The target was a helix-hairpin-helix DNA-binding motif class 1 domain-containing protein from a Gemmatimonadota bacterium.

Target sequence: MQSSTTPRPNALRETARRAAQLARPLLPGERVDLDHADVSEITRLPRIGPALAQRIVAWRSEHGPFGTLARLDSVPGVGAKLLDAIRPFVVQP

Starting antibody Fv, numbered sequentially along each chain: VH: QVQLVESGGGVVQPGRSLRLSCAASGFTFSDASMHWVRQAPGKGLEWVALIKSVSGSKYYSDSVKGRFTISRDNSKNTLYLQLKSLRPDDTAVYYCVGIFNDDNGGISEHWGQGTLVTVSS VL: DIQMTQSPSSLSASIGDRVTITCRASRHIENMLNWYQHKPGRAPKLLIYEASNLQAGVPSRFSGSGSGTDFTFTISSLQPEDFATYYCQQSYSNRYAFGGGTKVDIK

A model of the two together, with the target as the first chain:
């Protein structure tokens, strides 16, 4: 969750809006951009919990953007069945 | 029934090459990350190499990097390990290992019975 | 690379004893640690994956715990068939590593 030292009314509304967005299931047509999404948004993907999402972001920070969905399997814990499950919900580069 | 069968082991002189093969059956080979693991006589298990199932990215232990090459042919359900510049301390039983996640988040992991490589002058 | 320090290197125990083996990683590896059983003349067998998950078909007397750098493997009541060498193995890095192994001898 993004932090603020002095939340203002607009910042609180934006935080509430993001929390509501993250609480709902992904809708048809929604896509997650694995090269830019934060841990909370990646966790919405099927078969991806918070620990794996953190690992994805950490790998990306160390090695740069994935560029292709296939390269996501460089992250330990990501295999072919997980990639098939998330493919409908991720931005294709 | 899942099977992994290694072949290509044997006795060779130092500096020579061998190619190990691992024939897979009973599962979707292209779903699995594939590894080679070895055990030298009287020693523990040593991870050797990994090839990822989708990207095909390859990883090696420091002990074999630059000398061994892992590869796979998904159309033949076969994993390979090319061993070059062999040394006596490469003597070991070499195991083929396939690992993939099932649909419920569990682990499917299968090991072959191994093939012996002996590097001796 | 991530080094795995496993202890003890060997132990002797009686049938029915509780056996505990530890494994320490040289850096934080989350829960990405597996435990294997290896008997002479056989391929290694996965017992525990991701620190604490029991592999299908493995008896419930085997368990694992821990996260981060310190991990524990336990046999709650040692059976005659548990005579084997046990290994921890990290899968956090794509450059995997095994611990040095623990040989369990039954008194």
């Amino acid at each position: 969750m993004q932090s603020s030292t002095t939340p203002r009314p607009n910042a609180l509304r934006e935080t509430a809006r993001r929390a509501a967005q993250l609480a709902r299931p992904l809708l048809p047509g929604e896509r997650v951009d694995l090269d830019h999404a934060d841990v909370s948004e990646i966790t919405r993907l099927p078969r991806i919990g918070p620990a794996l999402a953190q690992r994805i972001v950490a790998w990306r920070s160390e090695h740069g953007p994935f560029g292709t969905l296939a390269r996501l399997d460089s992250v330990p814990g990501v295999g072919a069945k997980l990639l098939d499950a998330i493919r409908p919900f991720v931005v294709q580069p | 029934q899942v099977q992994l069968v290694e072949s290509g082991g044997g006795v060779v002189q130092p500096g020579r090459s061998l190619r190990l093969s691992c024939a897979a059956s009973g599962f979707t080979f292209s779903d699995a990350s594939m590894h080679w693991v070895r055990q030298a006589p009287g020693k523990g298990l040593e991870w050797v190499a990994l090839i990822k199932s989708v990207s095909g990215s390859k990883y090696y232990s420091d002990s074999v990097k630059g000398r061994f090459t892992i590869s796979r042919d998904n159309s033949k359900n076969t994993l390979y390990l090319q061993l070059k510049s062999l040394r006596p301390d490469d003597t070991a039983v070499y195991y083929c290992v396939g690992i993939f996640n099932d649909d419920n988040g569990g682990i499917s992991e299968h090991w072959g019975q191994g093939t012996l490589v002996t590097v001796s002058s | 690379d991530i080094q795995m320090t496993q202890s003890p290197s060997s132990l002797s125990a009686s049938i029915g004893d509780r056996v505990t083996i530890t494994c320490r990683a040289s850096r934080h590896i989350e829960n990405m640690l597996n435990w294997y059983q290896h008997k002479p003349g056989r391929a290694p067998k996965l017992l525990i994956y991701e620190a604490s998950n029991l592999q299908a078909g493995v008896p419930s007397r085997f368990s694992g715990s821990g996260s981060g750098t310190d991990f524990t493997f336990t046999i709650s009541s040692l059976q005659p068939e548990d005579f084997a060498t046990y290994y921890c193995q990290q899968s956090y890095s794509n450059r995997y590593a095994f611990g040095g192994g623990t040989k369990v001898d039954i008194k």

All structures and effects on binding described here were computed, and none was tested by experiment.

The first step changed light-chain Asn94 to Gln. This CDR-L3 asparagine had formed a hydrogen bond with the backbone of target Ser74. The variant was predicted to bind far worse, and the starting Fv remained the working design. No reliable bound arrangement emerged. Glutamine carries the same amide one methylene farther out, which suggested that the bond depended on side-chain length.

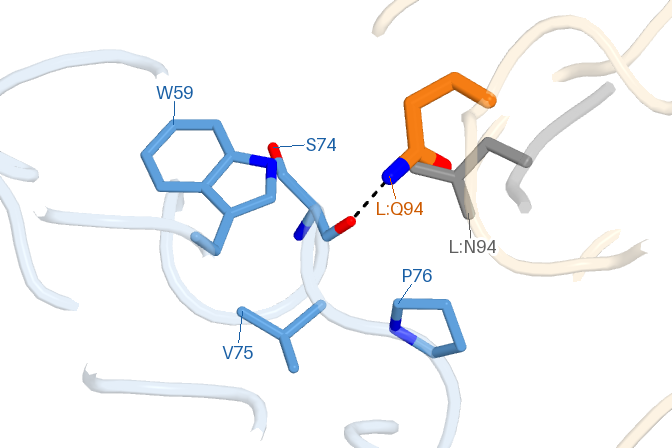
Light-chain Asn94 to Gln beside target Ser74, Val75 and Pro76, with the old side chain in gray, the new one in orange and target residues in blue. Dashes in these pictures mark polar contacts in a single prediction; the text goes by what most predictions agree on, which may be fewer bonds.

The next step took heavy-chain Lys52 to His in CDR-H2. The lysine had lain against target Asp73 and Ser74 and hydrogen-bonded to the Asp73 backbone. A far poorer predicted binder resulted and was discarded. Its position on the target was uncertain, but a short, mostly neutral imidazole probably could not replace the long reach and charged tip of lysine.

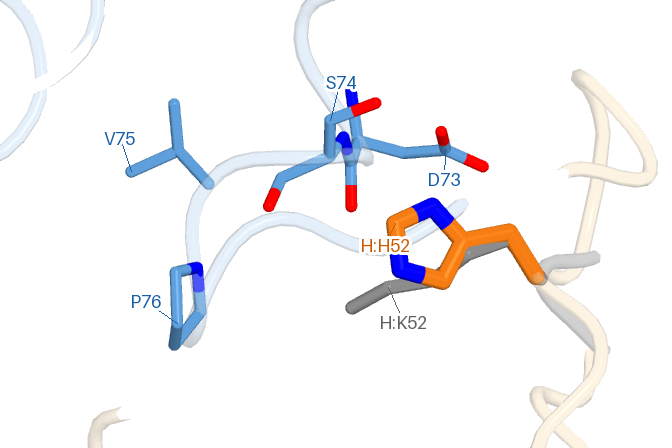
Heavy-chain Lys52 to His near target Asp73 and Ser74, with the variant laid onto the earlier pose.

Changing light-chain Tyr92 to Gly removed a CDR-L3 ring that had only grazed target Pro76. Predicted binding was essentially unchanged, and the tyrosine was retained. Glycine kept a marginal contact with Pro76, while heavy-chain Lys52 lost its packing against target Ser74. The ring apparently contributed little.

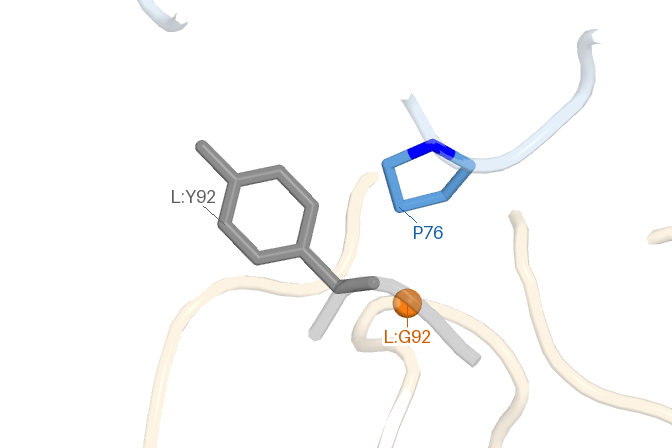
Light-chain Tyr92 to Gly next to target Pro76.

Heavy-chain Ser55 to Arg altered a CDR-H2 residue whose backbone and hydroxyl had both hydrogen-bonded to target Asp73. This design was predicted to bind far worse and was set aside. It could not be placed with confidence. Although arginine can pair with aspartate, the site seemed to call for a small donor held close to it.

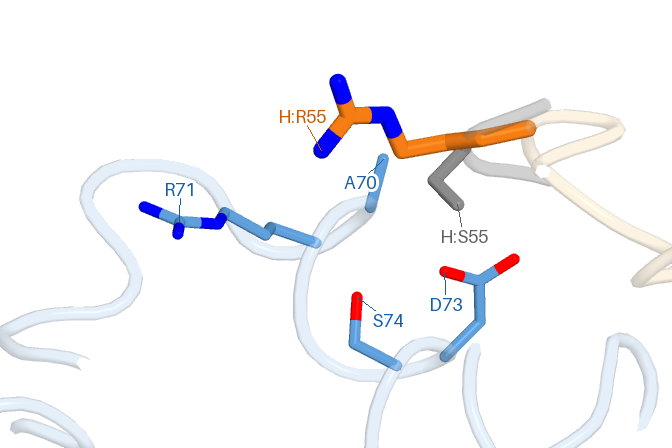
Heavy-chain Ser55 to Arg near target Ala70, Arg71, Asp73 and Ser74.

One step combined heavy-chain Lys52 to Arg with light-chain Met32 to Phe. The lysine had engaged target Asp73 and Ser74, and the CDR-L1 methionine had rested against target Arg55 and Pro76. Together the changes gave a far poorer predicted binder, and neither was kept. The complex was too uncertain to interpret. Either bulkier side chain might have fitted badly, even though the charge at heavy-chain position 52 was preserved.

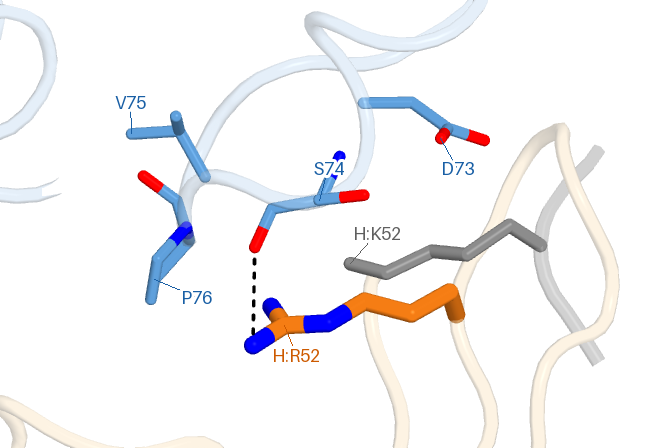
Heavy-chain Lys52 to Arg near target Asp73, Ser74 and Pro76.

In CDR-H3, heavy-chain Asp102 to Glu lengthened an acid that had made only glancing contact with target Arg47 and Lys81. The variant was predicted to bind about equally well, so the working design stood. Glutamate remained just as peripheral, which probably explained the small effect, although heavy-chain Asp31 gained a salt bridge to target Lys81.

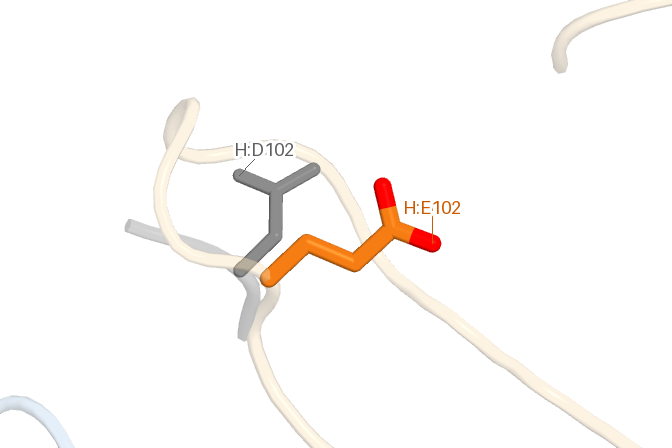
Heavy-chain Asp102 to Glu, with no target residue close enough to be drawn.

Light-chain Met32 to Tyr was then paired with light-chain Tyr92 to Val. The methionine had contacted target Arg55 and Pro76, while the tyrosine had skimmed Pro76. The pair was predicted to bind worse and was dropped. No dependable pose was obtained. Since position 92 had tolerated glycine, suspicion fell on the rigid ring at position 32, though the branched valine could not be excluded.

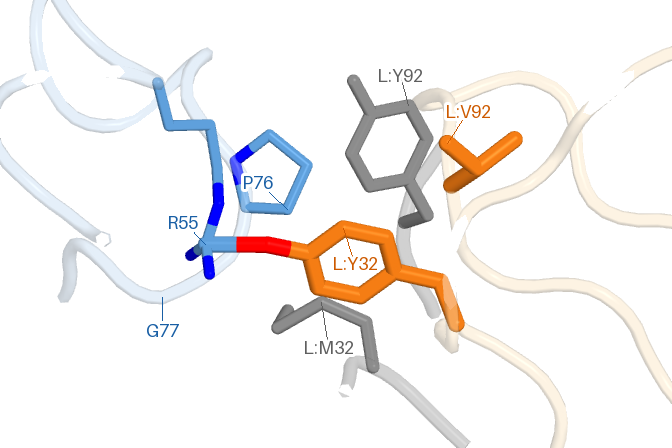
Light-chain Met32 to Tyr and Tyr92 to Val near target Arg55, Pro76 and Gly77.

The following step changed heavy-chain Val54 to Arg in CDR-H2. Valine had sat against target Ala70, Ala80 and Leu83, with its backbone hydrogen-bonded to target Asp73. The arginine variant was a better predicted binder and became the working design. It preserved the backbone bond and the packing with Ala80 and Leu83, and added a salt bridge to target Asp84. Its aliphatic stem could evidently cover nonpolar surface while its tip reached the acid. This apparently outweighed the like charges now close together: heavy-chain Arg54 with target Arg87, and heavy-chain Asp31 with target Asp84.

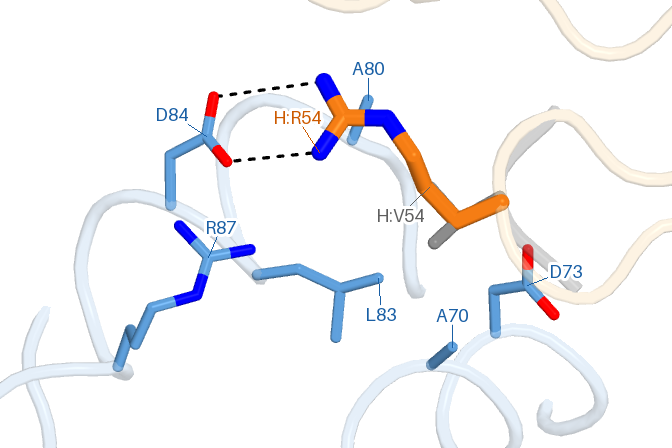
Heavy-chain Val54 to Arg among target Ala70, Asp73, Ala80, Leu83, Asp84 and Arg87.

Heavy-chain Ser53 to Gln enlarged the neighboring residue, which had lightly brushed target Asp73 and Ala80. The result was predicted to bind far worse, and serine stayed. No convincing complex was found. A larger side chain may have disturbed this loop, whose adjacent residues all bonded to Asp73.

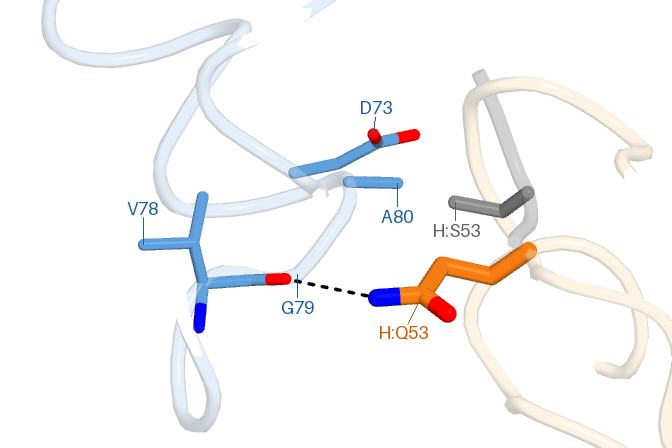
Heavy-chain Ser53 to Gln near target Asp73, Val78, Gly79 and Ala80.

Heavy-chain Gly105 to Pro concerned a CDR-H3 position with no consistent target contact. This variant was predicted to bind far better and replaced the working design. Proline made no lasting contact either, but heavy-chain Asp103 switched its salt bridge from target Lys81 to Arg47, and light-chain Glu30 gained packing against target Arg55. Direct contacts did not explain the gain. Proline restricts backbone rotation and may have held the loop in a shape suited to the target.

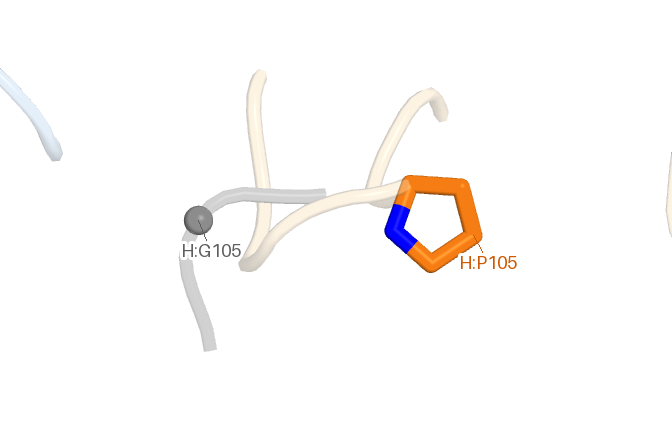
Heavy-chain Gly105 to Pro, with the old binder laid onto the new pose and no target residue close enough to be drawn.

With the proline in place, heavy-chain Arg54 to Val restored the original residue. Arginine had been contacting target Ala70, Asp73, Ala80 and Leu83 and pairing with Asp84. The reversion was a poorer predicted binder, so arginine was kept. Valine maintained the nonpolar contacts and backbone bond but had no salt bridge, and light-chain Glu30 lost its packing against target Arg55. The comparison supported the value of the charge pair with Asp84.

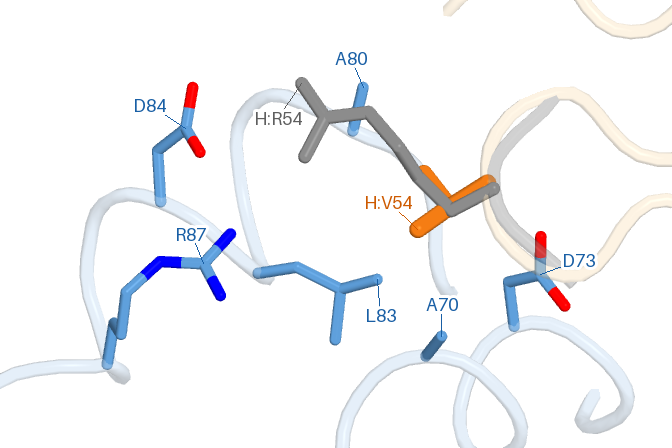
Heavy-chain Arg54 to Val near target Ala70, Ala80, Leu83 and Asp84.

Heavy-chain Ser53 to Gln was also tried in the proline-containing design, where serine still only skirted target Asp73 and Ala80. It was predicted to bind far worse and was rejected. This time glutamine could be seen lying against Asp73 and hydrogen-bonding to the backbone of target Val78, while light-chain Glu30 lost its packing against target Arg55. The added contacts did not account for the outcome; fitting the longer side chain may have strained the loop.

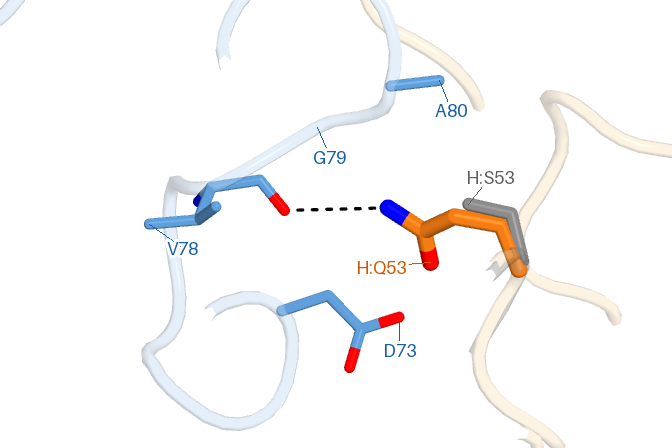
Heavy-chain Ser53 to Gln beside target Asp73, Val78, Gly79 and Ala80.

Another step joined light-chain Met32 to Phe with light-chain Tyr92 to Asp. Methionine had lain against target Arg55 and Pro76, both of which the tyrosine had just reached. The combination was a far poorer predicted binder and was not carried forward. The pose shifted, and phenylalanine contacted Arg55 but not Pro76. Asp92 formed a salt bridge to Arg55, while light-chain Glu30 lost both its bridge and its packing there. The new charge pair thus appeared merely to replace an existing one, although the effects of the two changes could not be separated.

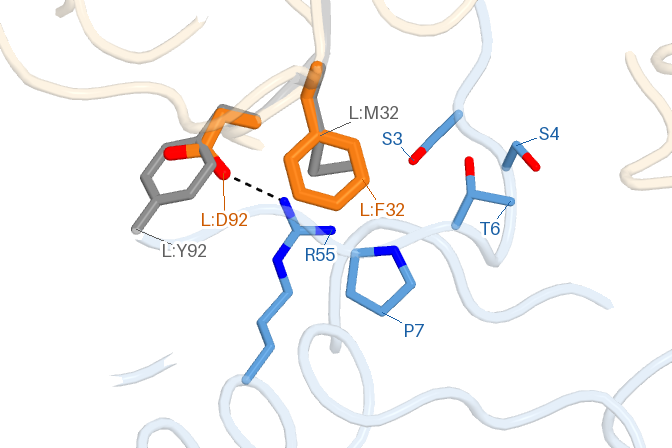
Light-chain Met32 to Phe and Tyr92 to Asp near target Arg55 and Ser3, Ser4, Thr6 and Pro7, with the old binder laid onto the new pose.

Heavy-chain Asn101 to Asp and heavy-chain Asp102 to Arg were introduced together in CDR-H3. The asparagine had made slight contact with target Gly77 and Lys81, and the aspartate with target Arg47 and Lys81. The new sequence was predicted to bind better and was adopted as the working design. Asp101 settled against target Gly79 and Lys81 and hydrogen-bonded to the backbone of Ala80, Lys81 and Leu82. These three residues begin a helix, where exposed amide groups suit a capping carboxylate. Arg102 bonded through its backbone to target Arg47, and heavy-chain Asp103 gained packing against Lys81, although light-chain Glu30 lost its packing against target Arg55. Helix capping was a plausible source of the gain, but neither change was tested alone.

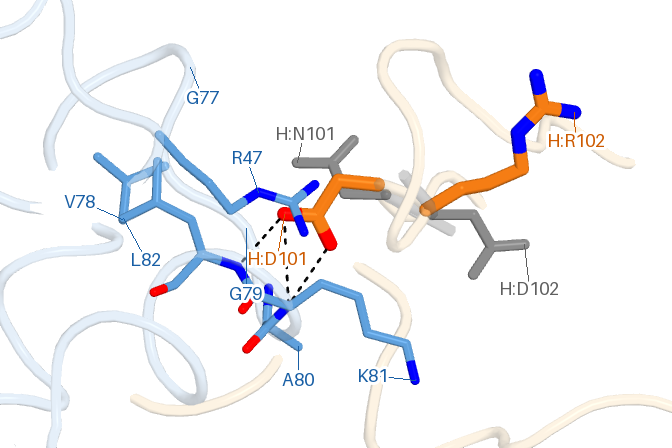
Heavy-chain Asn101 to Asp and Asp102 to Arg near target Arg47 and the stretch from Gly77 to Leu82.

Heavy-chain Arg54 to Tyr placed a ring where arginine had contacted target Ala70, Asp73, Ala80 and Leu83 and bridged to Asp84. The variant was predicted to bind worse, leaving the working design unchanged. Tyrosine retained the packing and backbone bond but lacked the salt bridge. Heavy-chain Arg102 took over target Asp84, while it and heavy-chain Asp103 lost their backbone bonds to target Arg47. Heavy-chain Asp101 exchanged its bond to target Leu82 for another to Lys81. Asp84 therefore seemed better served from position 54, which left CDR-H3 free to engage Arg47.

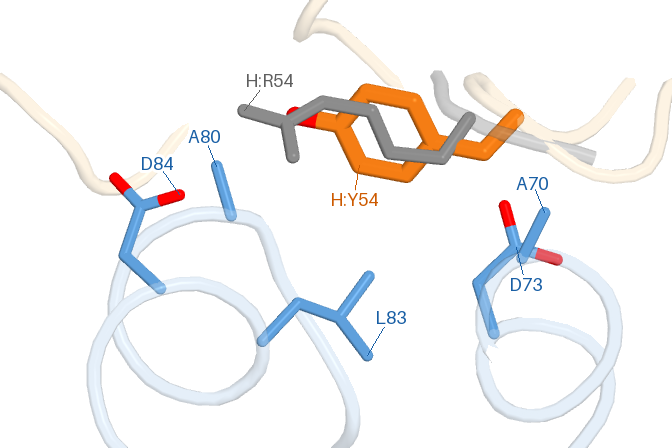
Heavy-chain Arg54 to Tyr near target Ala70, Asp73, Ala80, Leu83 and Asp84.

The best design overall carried four heavy-chain changes: Val54 to Arg, Asn101 to Asp, Asp102 to Arg and Gly105 to Pro. It had a confidently modeled interface and was predicted to bind far better than the starting Fv.

Final sequence: VH: QVQLVESGGGVVQPGRSLRLSCAASGFTFSDASMHWVRQAPGKGLEWVALIKSRSGSKYYSDSVKGRFTISRDNSKNTLYLQLKSLRPDDTAVYYCVGIFDRDNPGISEHWGQGTLVTVSS VL: DIQMTQSPSSLSASIGDRVTITCRASRHIENMLNWYQHKPGRAPKLLIYEASNLQAGVPSRFSGSGSGTDFTFTISSLQPEDFATYYCQQSYSNRYAFGGGTKVDIK

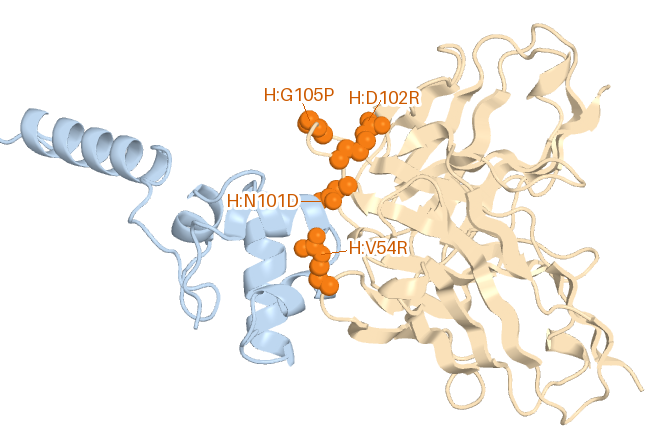
The final complex, with the target in pale blue, the binder in pale orange and the side chains that differ from the start as orange spheres.

The predictions favored a binder that gripped target Asp73 through heavy-chain Lys52, the backbone of position 54 and the small hydroxyl-bearing Ser55, with a compact serine at position 53. At heavy-chain position 54 they preferred arginine to valine or tyrosine, probably because it both covered target Ala70, Ala80 and Leu83 and paired with Asp84. In CDR-H3 they favored proline at position 105 and, as a pair, Asp101 at the target helix beginning with Ala80 and Arg102 beside target Arg47. Acids met the target's basic residues, with heavy-chain Asp103 at Arg47, heavy-chain Asp31 at Lys81 and light-chain Glu30 at Arg55. The light chain also supplied the short amide of Asn94 to the target Ser74 backbone and the flexible Met32 against target Arg55 and Pro76. The predictions argued against larger side chains at heavy-chain positions 53 and 55 or light-chain position 94, and against replacing heavy-chain Lys52 with histidine. Arginine at heavy-chain position 52 and aromatic rings at light-chain position 32 also appeared unfavorable, though they were examined only alongside other changes.